How does a binder grip a few hydrophobic side chains when they lie among charged and polar ones? That was the problem posed by a patch of helices and loops on an SGNH hydrolase-type esterase domain-containing protein from Bacteroidales. The binder was a nanobody, numbered sequentially here, as is the target. The structures were modelled, so every effect on binding was a prediction rather than a measurement.

The target sequence: MRMKSILKKLLFTGCCLSAIVSHAQPATTDSSSDELKGKRIGVIGDSYVRNHKEPVENTWHYAFARKHGMEYFNYGRNGSSIAYSSPRWGEAMYLRYKEMPDSLDYVIVIGGHNDSFKLDSIGGIGNFKDRLGILCEGLVEKYPTAKIFFFTRWNCRDFKGSNSEKIVDAMIEVCGNYSIPIFDCARKGSIYADNDTFRKIYFQGNKDTAHLNKKGHERFLKVAESFILQY

The starting nanobody: EVQLVESGGGLVQAGGSLRLSCAASGFISRPLVEGWYRQAPGKQRVVVASIDNVGRTYYPDSVKGRFTISRDNAKNTVYLQMNSLKPEDTAVYYCAKYAKSDGRIRVHWGQGTQVTVSS

Predicted starting complex, target first:
């Protein structure tokens, strides 16, 4: 039986039996003493979490869970928003987080990209902040001992003065009111989404300004891991 | 202490209609969002309708076109009109309201009302 097959089964049913061992500081790697081994991580978000047209297994958050022997639960939905519910895209994350498992040790929220296109339909930035407050309050109430992390969208063309900037800034503000760590991917992600050469290498298509390919996920994994492991 | 009270449940034949109501026992400021959820035995509680503070509604595909959420501001009451009922709609139905209270966002749940659809 290969470890790959065992881990595949455990991701959907619970117990993780990663036999990752590090014994000489070679590279990587993992050891059975990893503090994250056996911990349960839930990831809710949009196409950054569902991974658009590519497998969830290519994502940095899947790779993070595998690297540390964690049980991984994916609640990604293409087109999803933090604050905008619609027939096409389903219930927004600020209400949909209730679908996640009753017990999680780690919670990751990746969102805001689709909200920036829906700000008028949400009813403005004040309504967005109120709905994000429902999400933050709800996650803390549901998972009071979990470590909760938010990640924003990537940078984009004409970011300054845009709805994207308003959404990213609102996410940082509201998460701060709940002491929830948030990573500003737009300004600090080292993902140059507006550059054609960068997208050819790291995105799912030349015209795709939202969705990392496997190489792009591998690039961001180190950034995300460094952020998460500080806590 | 505010409680939500659902009413209008009961037994109905397939193809029939019911109208559920959800009223608060005391003062609630205008809700940020209100919703109806249902739970069949052994199943998770799932949303069947929601309405937000700008009037946007949401329905899952299983009830879309048959169920309608509405609000009467004068009575501070939210309704669920359920038409073309099917045996699969049999469940306990709960209302929920999210509102700010003392700077905090609070969710209020009702105790539920049984809906039974006979074939």
């Amino acid at each position: 039986m290969r470890m790959k097959s065992i881990l595949k089964k455990l991701l959907f049913t619970g117990c993780c039996l990663s036999a990752i061992v590090s014994h000489a500081q070679p590279a990587t790697t993992d050891s059975s003493s990893d503090e994250l081994k056996g911990k349960r991580i839930g990831v809710i978000g949009d196409s950054y979490v569902r991974n658009h047209k590519e497998p969830v297994e290519n994502t940095w958050h899947y790779a993070f869970a595998r690297k540390h022997g964690m049980e991984y639960f994916n609640y990604g939905r293409n087109g999803s928003s933090i604050a905008y519910s619609s027939p096409r895209w389903g219930e927004a994350m600020y209400l949909r987080y209730k679908e996640m498992p009753d017990s999680l040790d780690y919670v990751i929220v990746i969102g805001g990209h689709n909200d920036s296109f829906k700000l008028d339909s949400i009813g403005g930035i004040g309504n967005f902040k109120d709905r994000l407050g429902i999400l933050c309050e709800g996650l803390v109430e549901k998972y009071p001992t979990a470590k909760i992390f938010f990640f924003t969208r990537w940078n984009c063309r004409d970011f300054k003065g845009s709805n994207s900037e308003k959404i990213v800034d609102a996410m940082i503000e509201v998460c701060g009111n709940y002491s929830i760590p948030i990573f500003d991917c737009a300004r600090k992600g080292s993902i140059y989404a507006d550059n054609d050469t960068f997208r050819k290498i790291y995105f799912q298509g030349n015209k795709d300004t939202a969705h990392l390919n496997k190489k792009g996920h591998e690039r961001f994994l180190k950034v995300a891991e460094s952020f998460i492991l500080q806590y | 202490e505010v409680q939500l009270v659902e009413s209008g449940g009961g037994l109905v034949q397939a193809g029939g209609s019911l109208r559920l109501s959800c009223a608060a026992s005391g003062f609630i400021s205008r809700p940020l969002v209100e919703g109806w959820y249902r739970q069949a035995p052994g199943k998770q509680r799932v949303v069947v309708a929601s309405i937000d503070n700008v009037g946007r509604t949401y329905y899952p595909d299983s009830v879309k076109g048959r169920f309608t959420i509405s609000r009467d501001n004068a009575k501070n009451t939210v309704y669920l009109q359920m038409n073309s009922l099917k045996p699969e709609d049999t469940a306990v139905y709960y209302c929920a309201k999210y509102a700010k209270s003392d700077g905090r966002i609070r969710v209020h749940w009702g105790q539920g009302t049984q809906v039974t659809v006979s074939s």

At the outset, the nanobody's CDR1 and CDR3 loops covered target Leu95 and Ile134, while CDR2 reached target Tyr84 and Arg131. Each variant was built on, and compared with, the best design so far, called the parent sequence.

The first variant, Asp52Tyr/Tyr98Leu, ranked far worse and had no reliable pose. In the parent sequence, Asp52 of CDR2 formed a salt bridge with target Arg131, and Tyr98 of CDR3 lay against target Leu95 and Ile134. Losing either the charge or the ring could have been responsible.

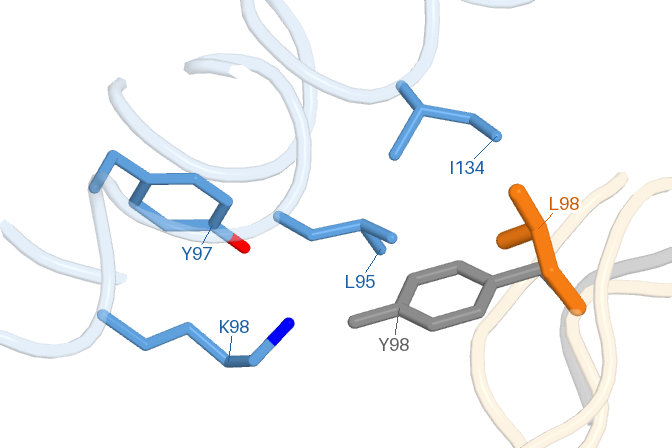
Tyr98Leu is overlaid on the parent pose near target Leu95 and Ile134, with the old side chain gray, the new one orange and target residues blue. Each close-up shows one of several predicted models, with close polar atoms joined by dashes; only those that persist from model to model count as bonds in the text.

With Asn53Asp/Arg56Gln in CDR2, predicted affinity fell sharply. Asn53 had hydrogen-bonded to target Asn127 and Arg131, and Arg56 to target Tyr84 and the Ser121 backbone. Both edits reduced the capacity to donate hydrogen bonds, but the variant could not be placed well enough to confirm that explanation.

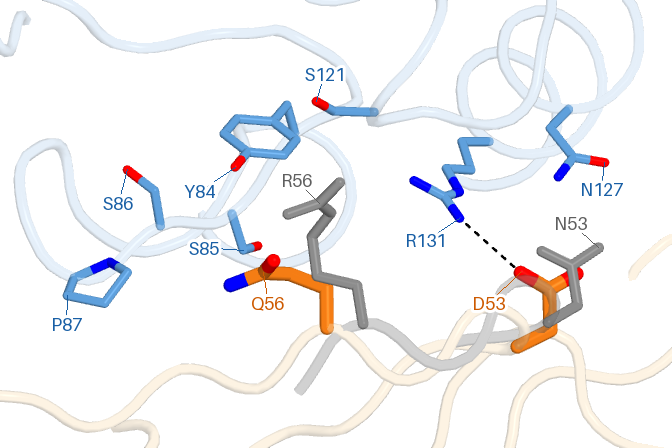
Arg56Gln and Asn53Asp are shown with target Tyr84, Ser121, Asn127 and Arg131.

Tyr98Phe alone greatly reduced predicted binding and left the pose uncertain. The ring that had met target Leu95 and Ile134 remained and only the hydroxyl was gone, suggesting that this position needed a polar tip as well.

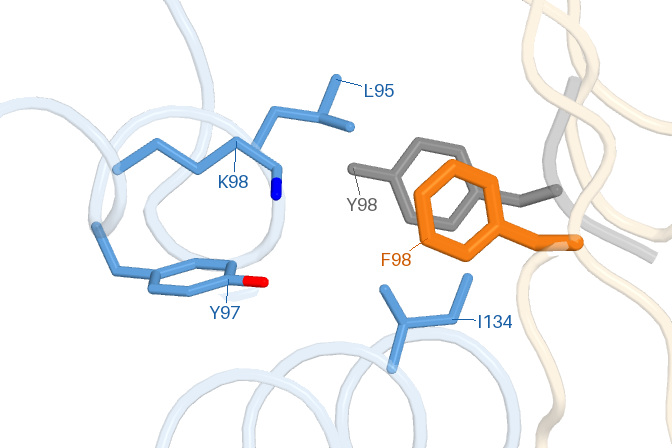
Tyr98Phe appears beside target Leu95, Lys98 and Ile134.

Val54Trp/Ile105Leu was predicted to destabilize the complex severely, and no dependable pose emerged. Val54 of CDR2 had only grazed the target around Ser121 and Asn127, where tryptophan may not have fitted. Ile105 of CDR3 had rested on target Asp130, Gly133 and Ile134, so its altered branching was another suspect.

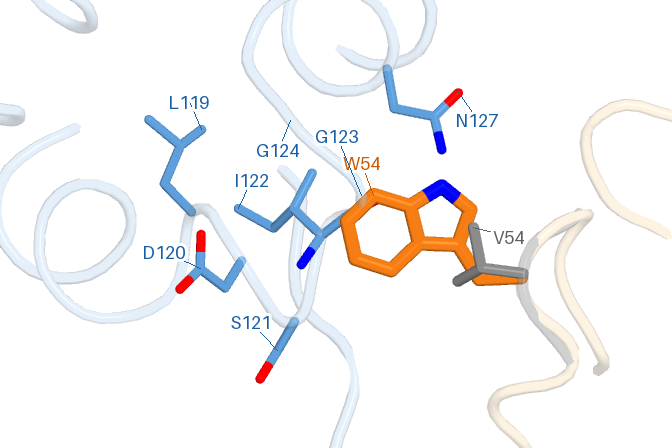
Val54Trp is overlaid on the parent pose near target Ser121, Ile122 and Asn127.

For Pro31Ile/Tyr58Phe, predicted affinity rose substantially, and this became the parent sequence. Position 31 in CDR1 made no lasting contact before or after, though replacing proline might have relaxed the loop. In CDR2, Phe58 kept the packing against target Ser85, Gly90 and Glu91 and added Ser86. Target Glu137 lost its salt bridge to binder Arg104 and met binder Ile105 instead. Neither edit could be credited separately.

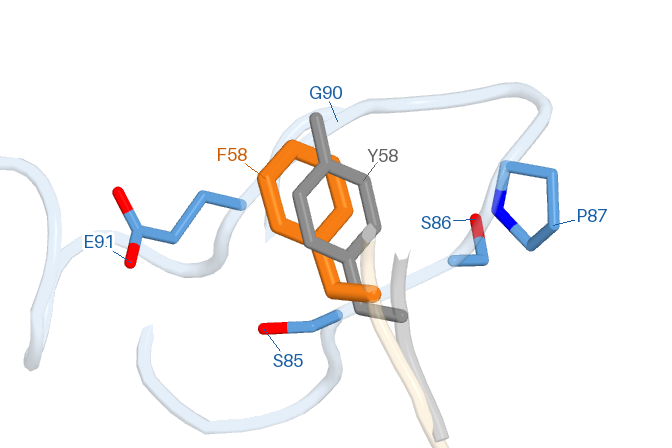
Tyr58Phe is shown with target Ser85, Ser86, Gly90 and Glu91.

Val33Ile/Asp52Gln/Val54Thr/Arg56Ile ranked far below that new parent sequence, with its placement unresolved. Val33 of CDR1 had touched target Leu95, and binder Arg56 had leaned on target Tyr84. Neutral glutamine could not preserve the salt bridge to target Arg131, one plausible cost among several.

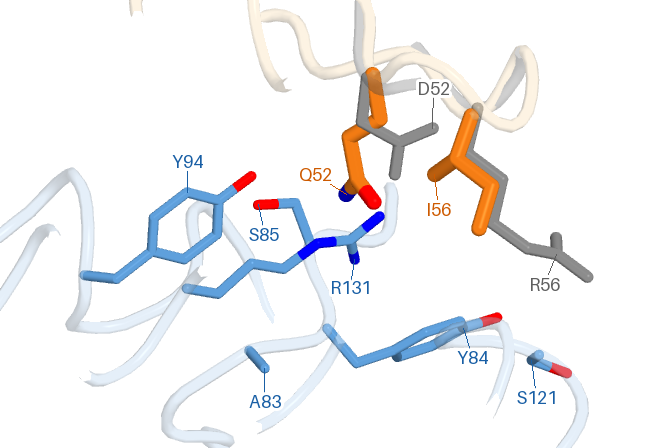
Arg56Ile and Asp52Gln are overlaid on the parent pose near target Tyr84 and Arg131.

Leu32Ile/Asn53Arg/Val54Phe/Arg56Ile greatly decreased predicted affinity. Leu32 of CDR1 had sat against target Asp130 and Ile134, while binder Asn53 bonded to target Asn127 and Arg131. An arginine there might have been repelled by target Arg131, although there was no trustworthy pose to check.

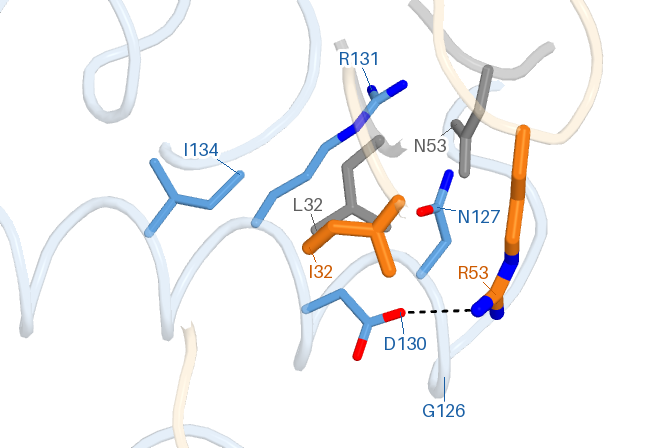
Leu32Ile and Asn53Arg appear with target Asn127, Asp130, Arg131 and Ile134.

Next came Asn53His/Ile105Tyr, for which predicted binding was much reduced and the pose indeterminate. Rings replaced both the small hydrogen-bonding amide and the isoleucine lying against target Ile134 and Glu137. Either site may have become crowded.

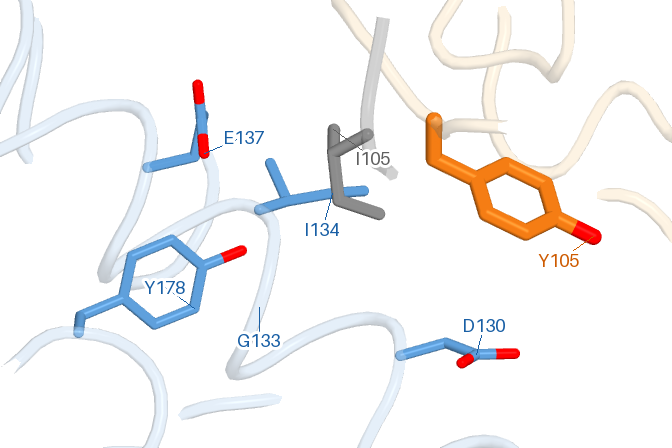
Ile105Tyr is overlaid on the parent pose beside target Gly133, Ile134 and Glu137.

Arg56Met improved predicted binding and was carried forward. In the parent sequence, this CDR2 arginine simply lay against target Tyr84, without its earlier hydrogen bonds. Methionine kept that contact, perhaps with a smaller penalty for shedding water, although binder Phe58 lost touch with target Ser85.

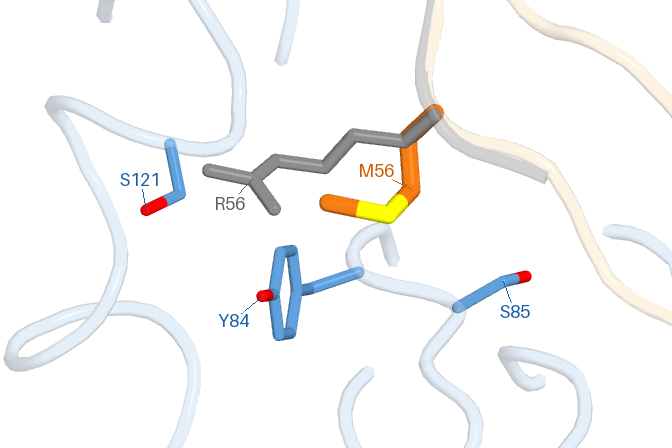
Arg56Met is shown with target Tyr84, Ser85 and Ser121.

Val33Thr/Phe58Leu/Tyr98Phe/Ile105Val ranked far worse. The more polar Thr33 only brushed target Leu95, and Phe98 still touched target Lys98 but lacked the hydrogen bond that tyrosine made to it in the parent sequence. Leu58 traded target Glu91 for Ser85 and Ser86, and Val105 traded target Gly133 for Glu137. The missing hydroxyl was a likely contributor, given its earlier effect alone.

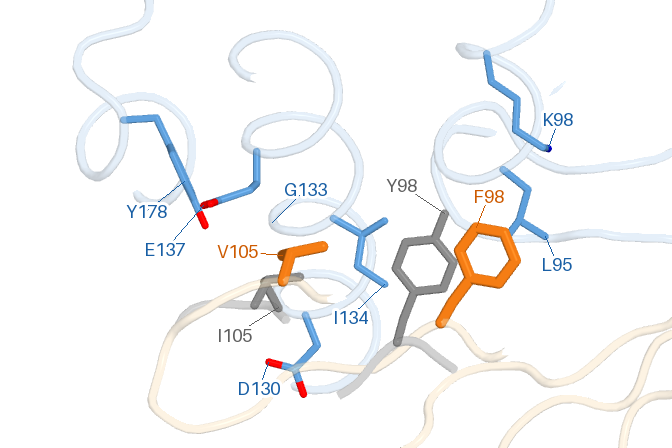
Ile105Val and Tyr98Phe appear with target Leu95, Lys98, Ile134 and Glu137.

With the single CDR2 edit Ser50Phe, predicted affinity fell steeply. Serine had scarcely reached target Leu95, whereas phenylalanine pressed against target Ser85, Glu91 and Leu95. The added contacts did not explain the loss, though crowding in this particular setting was possible.

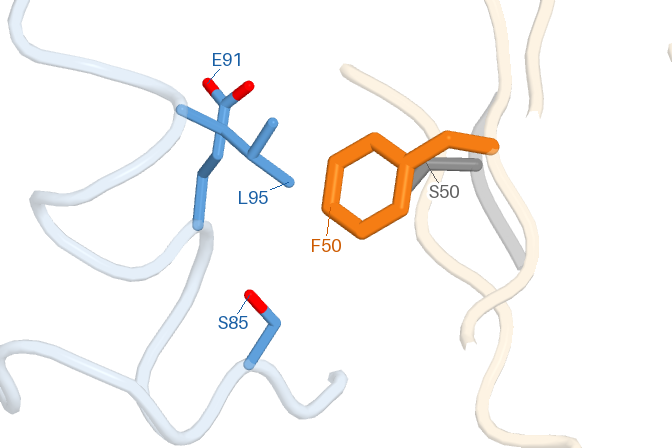
Ser50Phe is shown among target Ser85, Glu91 and Leu95.

Leu32Arg/Arg104Ile was predicted to destabilize the complex markedly. Arg32 gained a salt bridge to target Asp130 but gave up target Ile134, and position 104 in CDR3, previously free, met target Asn177 and Tyr178. The nanobody shifted, and its Arg30, Val33 and Asn53 lost their respective contacts with target Asp130, Leu95 and Asn127. The new interactions apparently came at the expense of established ones.

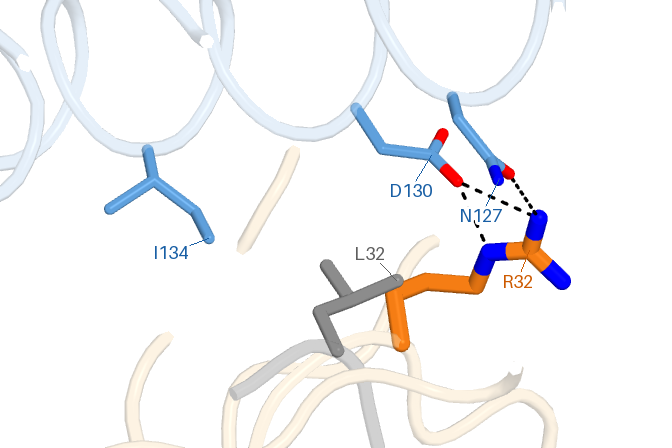
Leu32Arg appears beside target Asn127, Asp130 and Ile134.

Thr57Val/Tyr98Phe strongly reduced predicted binding. Position 57 in CDR2 lost only a glancing contact with target Pro87. Phe98 kept target Ile134 but lost both the packing with target Leu95 and the hydrogen bond to target Lys98, again pointing toward the hydroxyl.

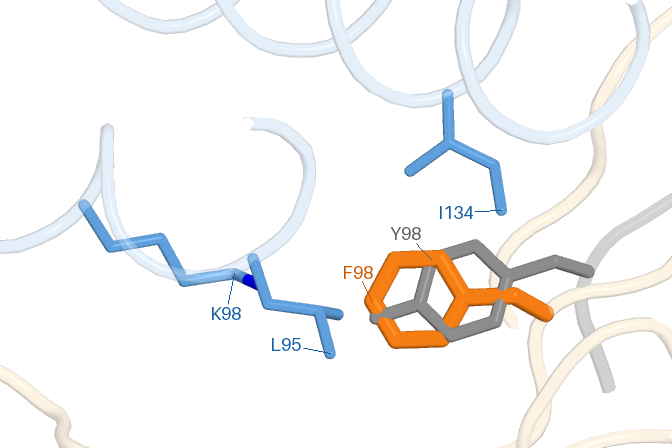
Tyr98Phe is shown with target Leu95, Lys98 and Ile134.

For Asn53Arg/Lys100Arg, predicted affinity decreased greatly, and no credible pose was found. Lys100 of CDR3 had formed a salt bridge with target Asp130, and arginine at least preserved its charge. Replacing the amide that bonded to target Asn127 and Arg131 seemed the harsher edit, but the two were not separated.

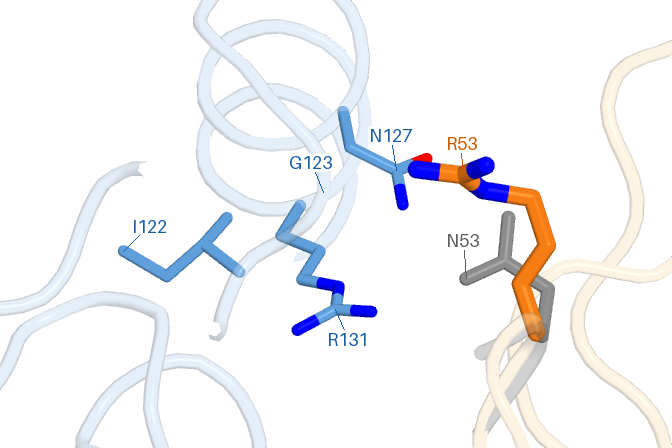
Asn53Arg is overlaid on the parent pose near target Asn127 and Arg131.

Ile105Leu by itself ranked far worse. Both isomers lay against target Gly133 and Ile134, and binder Arg30 even gained a hydrogen bond to target Asn127, so the contacts offered no explanation. Isoleucine's shape may have better suited this helix surface or CDR3 itself.

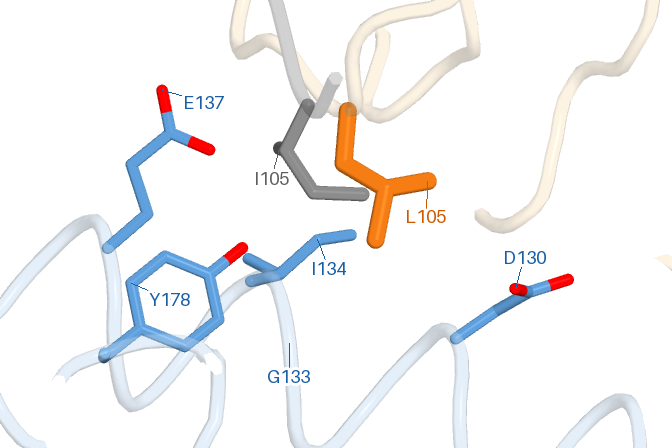
Ile105Leu appears with target Gly133, Ile134 and Glu137.

With Ser50Phe/Met56Arg/Phe58Thr/Val107Ser, predicted affinity increased, and all four edits were kept. Phe50 rested on target Leu95, while the restored Arg56 hydrogen-bonded to target Tyr84 and the Ser85 backbone. Thr58 also bonded to target Ser85 and retained contact with Glu91, whereas Ser107 in CDR3 merely skimmed target Glu141. Framework Tyr37 gained packing with target Leu95 and Lys98 and a bond to the Leu95 backbone, though binder Tyr98 lost its bond to target Lys98. Since Ser50Phe alone had ranked far worse, the smaller residue at 58 may have made room for the ring, but no variant isolated that pairing.

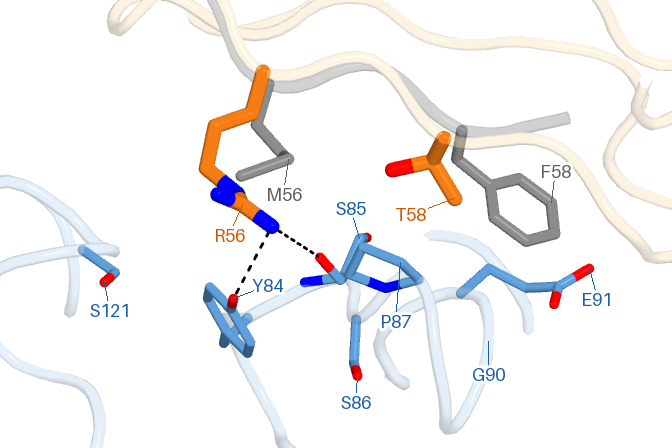
Phe58Thr and Met56Arg are shown with target Tyr84, Ser85 and Glu91.

Phe50Arg/Tyr98Leu sharply reduced predicted binding and gave no settled pose. The two rings had covered target Leu95 and Ile134, respectively. A charge was probably a poor partner for the former, and leucine offered neither the ring nor the hydroxyl of tyrosine.

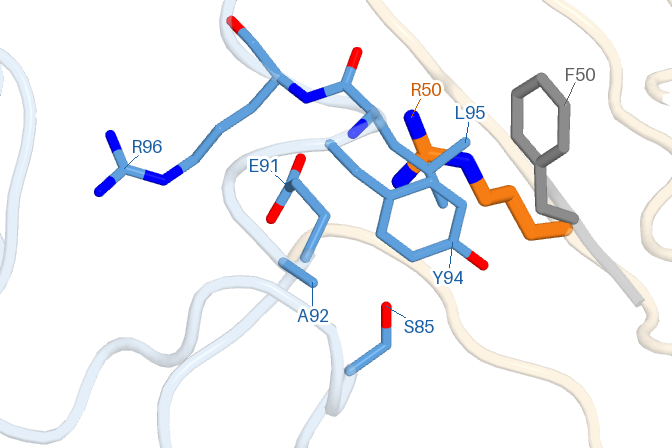
Phe50Arg is overlaid on the parent pose near target Glu91, Leu95 and Arg96.

The best design of the series carried Pro31Ile/Ser50Phe/Tyr58Thr/Val107Ser relative to the start, and ranked far better than it, with a confidently modelled interface.

Its sequence: EVQLVESGGGLVQAGGSLRLSCAASGFISRILVEGWYRQAPGKQRVVVAFIDNVGRTTYPDSVKGRFTISRDNAKNTVYLQMNSLKPEDTAVYYCAKYAKSDGRIRSHWGQGTQVTVSS

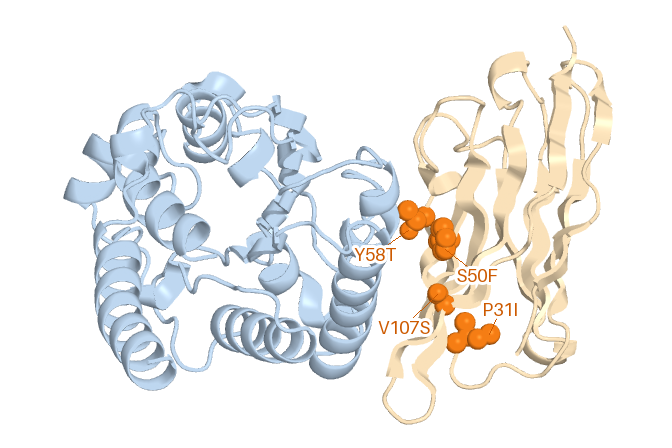
The whole final complex is shown with the target pale blue, the binder pale orange and side chains that differ from the start as orange spheres.

So what did this target want from a binder? The predictions favored hydrophobic cover for target Leu95, supplied by binder Val33, Tyr37, Val47 and Phe50, and for target Ile134, supplied by binder Leu32, Tyr98 and Ile105. The clearest preferences were for tyrosine at 98 and isoleucine at 105, where even close relatives ranked far worse as single edits.

Around that core, they favored matched polar partners: binder Asp52 for target Arg131, binder Asn53 for target Asn127 and Arg131, and binder Arg30 and Lys100 for target Asp130, although none of these was edited alone. Along the target's Tyr84 and Ser85 loop, the choice seemed to depend on the neighbors. Binder Met56 suited a design with Ser50 and Phe58, while hydrogen-bonding Arg56 and Thr58 accompanied Phe50 in the best one. The predictions disfavored variants that put rings at both 50 and 58, added bulk at 53 or 54, or replaced a residue covering the hydrophobic core with arginine.